# Mutating a minibinder against an archaeal nucleoside-triphosphatase

The target is the archaeal nucleoside-triphosphatase MU439_06580.

Target sequence: MPENYLVTGSPGVGKTTVVDKVVSELEERGLAVGGVFCPEIREAGRRRGFQIKDIMDGETKVLAHEEQEGGPKVGRYRVNVGNVDILSDKAIGNALKKSDVILIDEIAPMEVYSQRFKERTWEALDSMKPLFGVVHKRSETGFIGDVKGRSDVVVVEVDRENRDELPGRLVGMLI

Starting binder sequence: MTPKEKLDMAQNVVAGSLDNTESDYIDNVANGGDPDERRDLERTIAALAEAKEILREVQRAYDAAQ

All structures and binding changes here are computational predictions, unconfirmed by measurement.

## Around the target's V74–Y77 loop

Would you keep the N20S candidate or drop it?

Result: Either way; predicted binding hardly shifts, and N20 stays. On the binder's first helix, N20 rests against target Y77 and hydrogen-bonds through its backbone to target R47. The smaller serine only grazes them, which suggests that asparagine contributes little here.

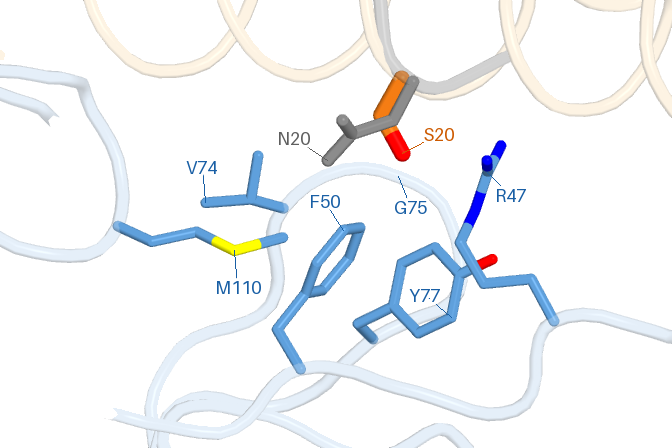
N20S near target R47, V74 and Y77, with the old side chain gray, the new one orange and target residues blue. Dashes in these pictures mark polar contacts in a single prediction; a bond that most other predictions lack is treated as absent in the text.

Relative to the best design so far, is S17N predicted to bind more tightly or more loosely?

Result: More loosely. Asparagine preserves serine's hydrogen bond to the target's G75 backbone and also meets target V74. However, binder V13, D19 and N20 each lose an interaction, so the larger side chain may nudge the helix they share.

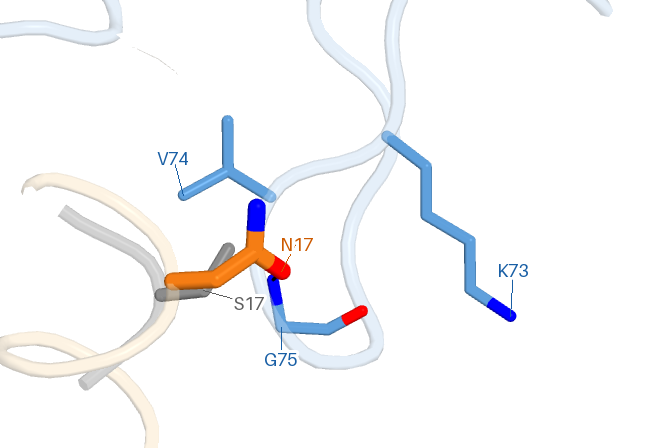
S17N beside target K73, V74 and G75.

Does D24F leave predicted affinity intact?

Result: No, predicted affinity drops sharply. Binder D24, on the first helix, forms salt bridges with target R47 and R76 and a hydrogen bond with target Y77. A phenyl ring can supply none of these. That is a plausible cause, but the mutant cannot be placed reliably, so its contacts are unknown.

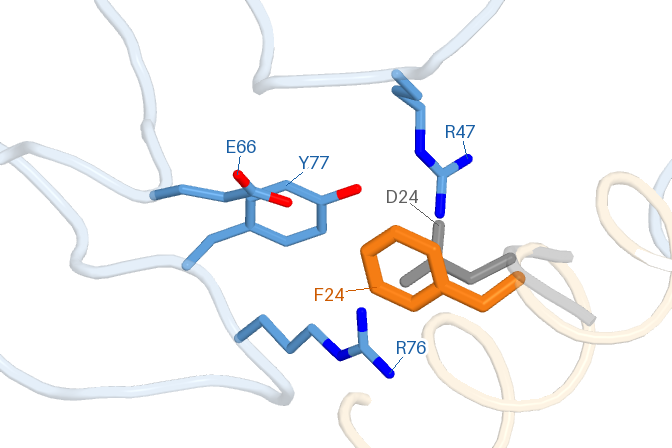
D24F with target R47, R76 and Y77.

## The target's R138–I144 stretch and the R76 site

Is Q11F worth pursuing for binding?

Result: No, it is predicted to bind worse. Glutamine at this first-helix position only brushes target T141, and phenylalanine merely skims target R138, E140 and T141. Binder R56 even gains a salt bridge to target E140, so the contacts do not explain the decline.

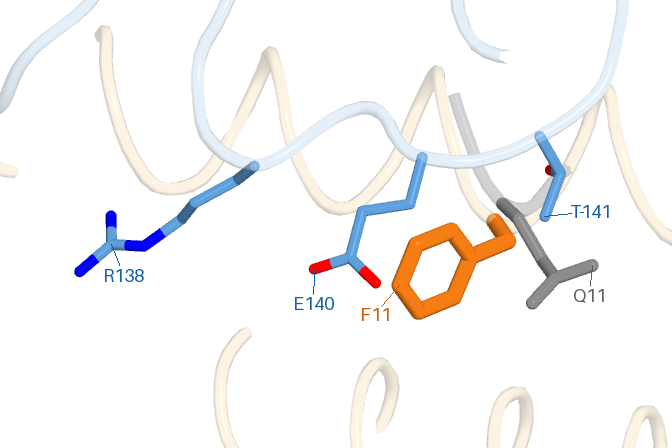
Q11F near target R138, E140 and T141.

Would you keep D24S or drop it?

Result: Drop it; predicted binding suffers. Serine hydrogen-bonds to target R76 but gives up aspartate's salt bridges and its bond to target Y77. Polarity without negative charge seems insufficient beside these arginines.

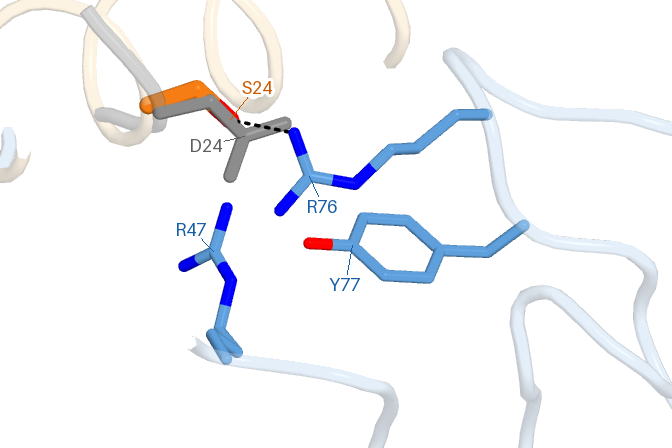
D24S beside target R47, R76 and Y77.

## The nonpolar surface around target P109 and M110

Compared with the best design so far, is N12Q modelled as a tighter or a looser binder?

Result: Neither; computed affinity is about the same, and N12 stays. On the first helix, asparagine scarcely reaches the target, whereas the longer glutamine hydrogen-bonds to the target's P109 backbone and lies against its P109 and V112. Binder V13 loses contact with target Y113, possibly offsetting the gain.

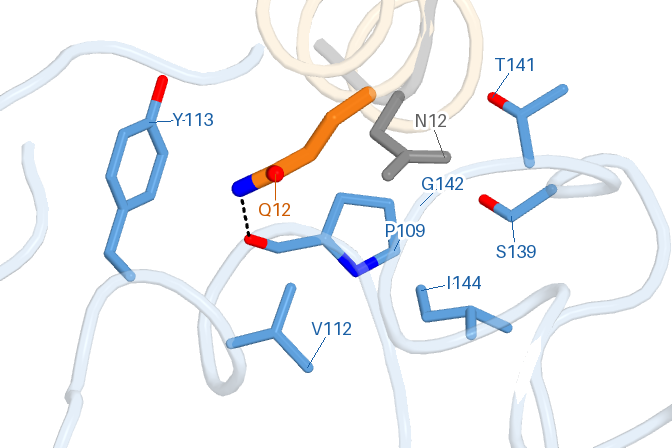
N12Q among target P109, V112, Y113 and I144.

Does N20F leave predicted affinity intact?

Result: No, predicted affinity actually increases, and this candidate becomes the best design so far. The backbone hydrogen bond to target R47 survives. Where asparagine leaned only on target Y77, phenylalanine nestles among target F50, V74, Y77 and M110. The ring probably fills a hydrophobic pocket that asparagine and serine both leave largely empty.

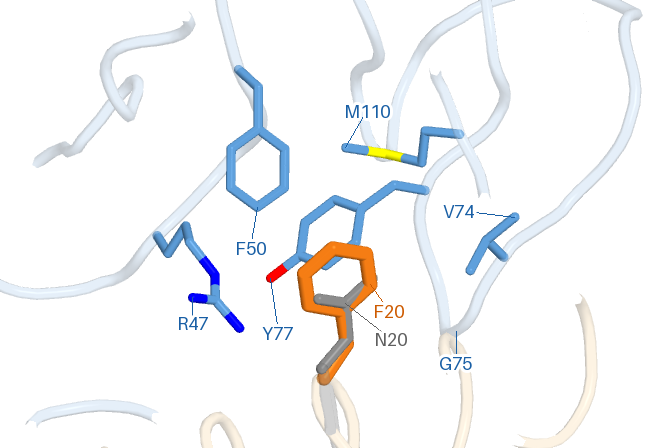
N20F among target F50, V74, Y77 and M110.

## Polar partners of the binder's first helix

With N20F carried forward, is S17L worth pursuing?

Result: No, it is expected to bind worse. Leucine touches target G75, but its side chain cannot make serine's hydrogen bond. Binder I26 and K52 gain contacts with target P11 and R138, while binder V13, F20 and D24 each lose an interaction. The added packing apparently fails to compensate.

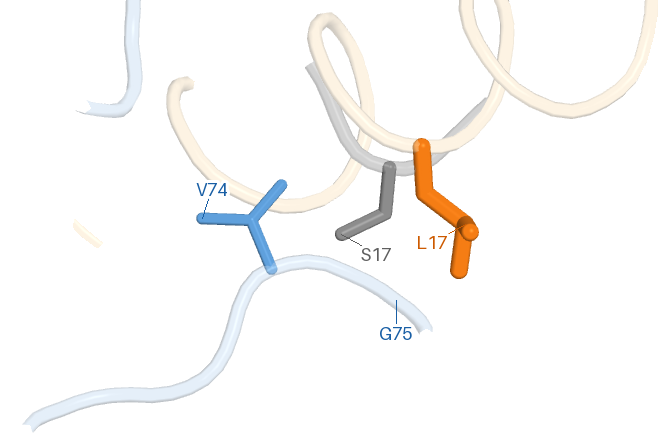
S17L beside target V74 and G75.

Would you keep A15S or drop it?

Result: Either way; modelled binding barely moves, and A15 stays. Both small side chains sit against target R138. Neither the added hydroxyl nor a new contact between binder K52 and that arginine brings an evident benefit.

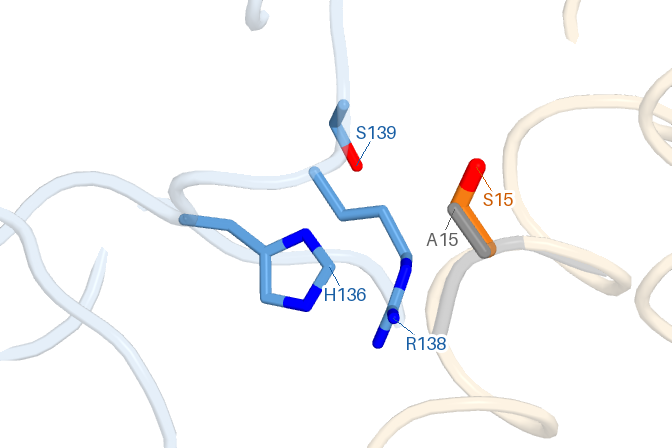
A15S near target H136, R138 and S139.

Against the best design so far, is D24H predicted to be tighter or looser?

Result: Looser. Histidine still lies against target R76 and hydrogen-bonds to target Y77, but the salt bridges disappear, as does binder F20's backbone bond to target R47. Histidine is mostly neutral, so this again points to a need for negative charge.

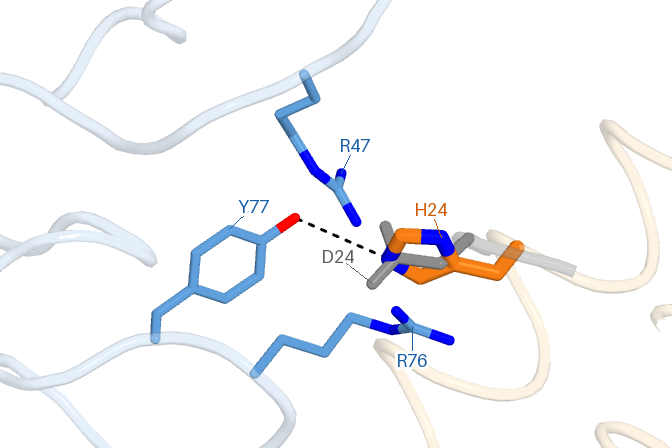
D24H with target R47, R76 and Y77.

Does S23Q leave predicted affinity intact?

Result: Yes, predicted affinity is essentially unchanged, and S23 stays. Glutamine keeps serine's hydrogen bond to target R47 and also reaches target P11. Meanwhile, binder D24 loses its bond to target Y77, perhaps making this an even trade.

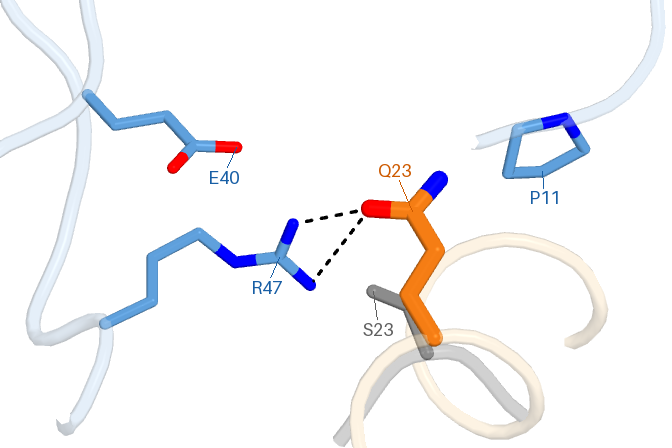
S23Q near target P11, E40 and R47.

Is D19N worth pursuing for binding?

Result: No, computed binding is weaker. Binder D19 hydrogen-bonds to target H136 and forms a salt bridge with target R138. Asparagine simply rests against that histidine. Because the two side chains are nearly the same size, the lost charge and hydrogen bond are the likely cause.

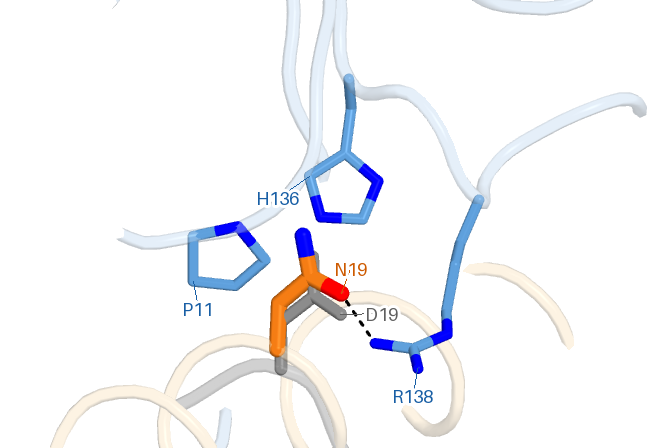
D19N with target P11, H136 and R138.

## The helix faces toward target R138 and G75

Would you keep L18W or drop it?

Result: Either way; predicted binding holds about level, and L18 stays. Tryptophan leans on target R138 as leucine does. Binder A15 gains contact with target S139, while binder F20 loses its backbone bond to target R47. The extra bulk seems tolerated but unrewarded.

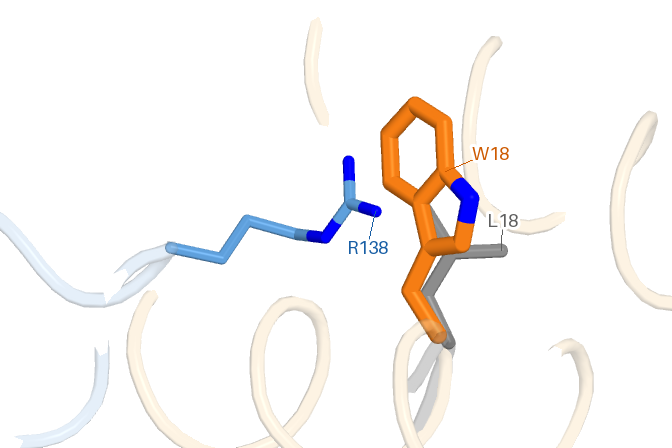
L18W beside target R138.

Relative to the best design so far, is S17T a tighter or a looser binder in the prediction?

Result: Tighter, so S17T joins N20F in the best design so far. Threonine retains the hydrogen bond to the target's G75 backbone and adds close contact with that glycine. Given how asparagine and leucine fare, a short hydroxyl-bearing side chain seems to suit this spot, with threonine's methyl group perhaps improving the fit.

Elsewhere, the gains and losses seen with S17L recur, along with the salt bridge from binder R56 to target E140 seen with Q11F. Both of those candidates are predicted to bind worse, so these shifts are a weak explanation for the improvement.

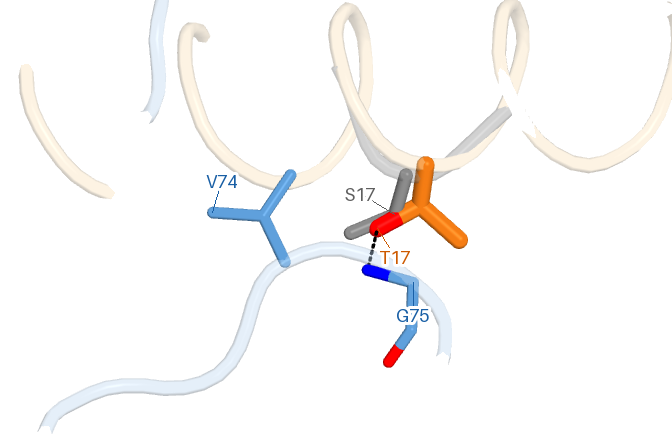
S17T beside target V74 and G75.

Does L18V leave predicted affinity intact?

Result: No, predicted affinity drops, and L18 stays. Valine still touches target R138, but K52 on the binder's second helix no longer does. Since tryptophan is tolerated, valine may be too short to support this cluster, or its lower helix propensity may matter.

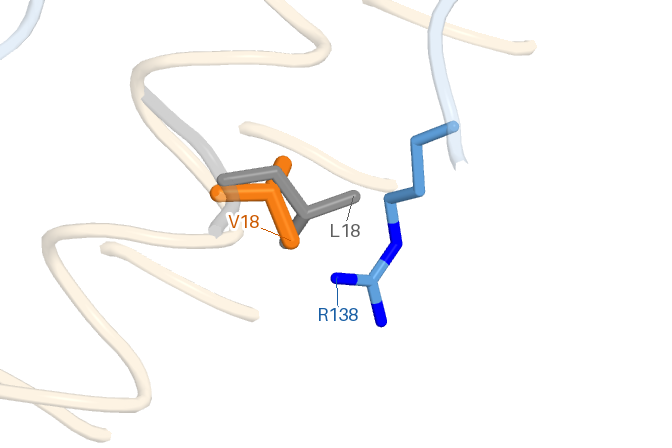
L18V beside target R138.

## The whole interface

The best design overall is S17T+N20F, which is predicted to bind far better than the starting design and has a confidently modelled interface.

Final binder sequence: MTPKEKLDMAQNVVAGTLDFTESDYIDNVANGGDPDERRDLERTIAALAEAKEILREVQRAYDAAQ

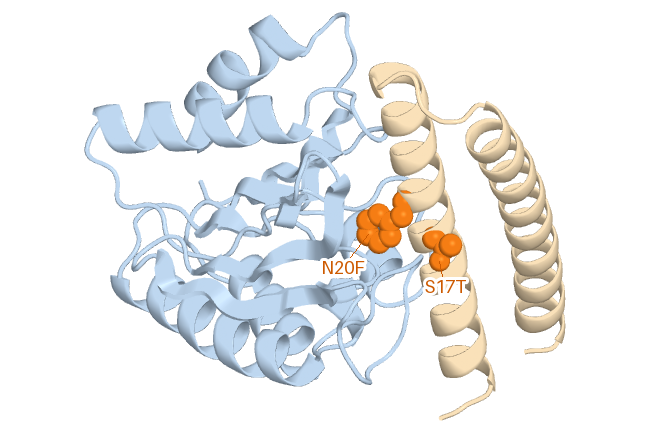
The final complex, with the target pale blue, the binder pale orange and the S17T+N20F side chains as orange spheres.

The predictions favor a binder whose first helix combines a hydrophobic anchor with well-placed acids. Phenylalanine at position 20 suits the pocket formed by target F50, V74, Y77 and M110. Threonine at 17 offers a compact hydrogen-bonding partner to the target's G75 backbone. Aspartate at 19 pairs with target H136 and R138, and aspartate at 24 with target R47 and R76. Position 18 does well with leucine or tryptophan against target R138.

The predictions argue against removing the charge at binder positions 19 or 24, and against asparagine or leucine at 17, valine at 18 and phenylalanine at 11. Binder positions 12, 15 and 23 accept the polar replacements tried without benefiting from them, a reminder that a new contact need not mean tighter predicted binding.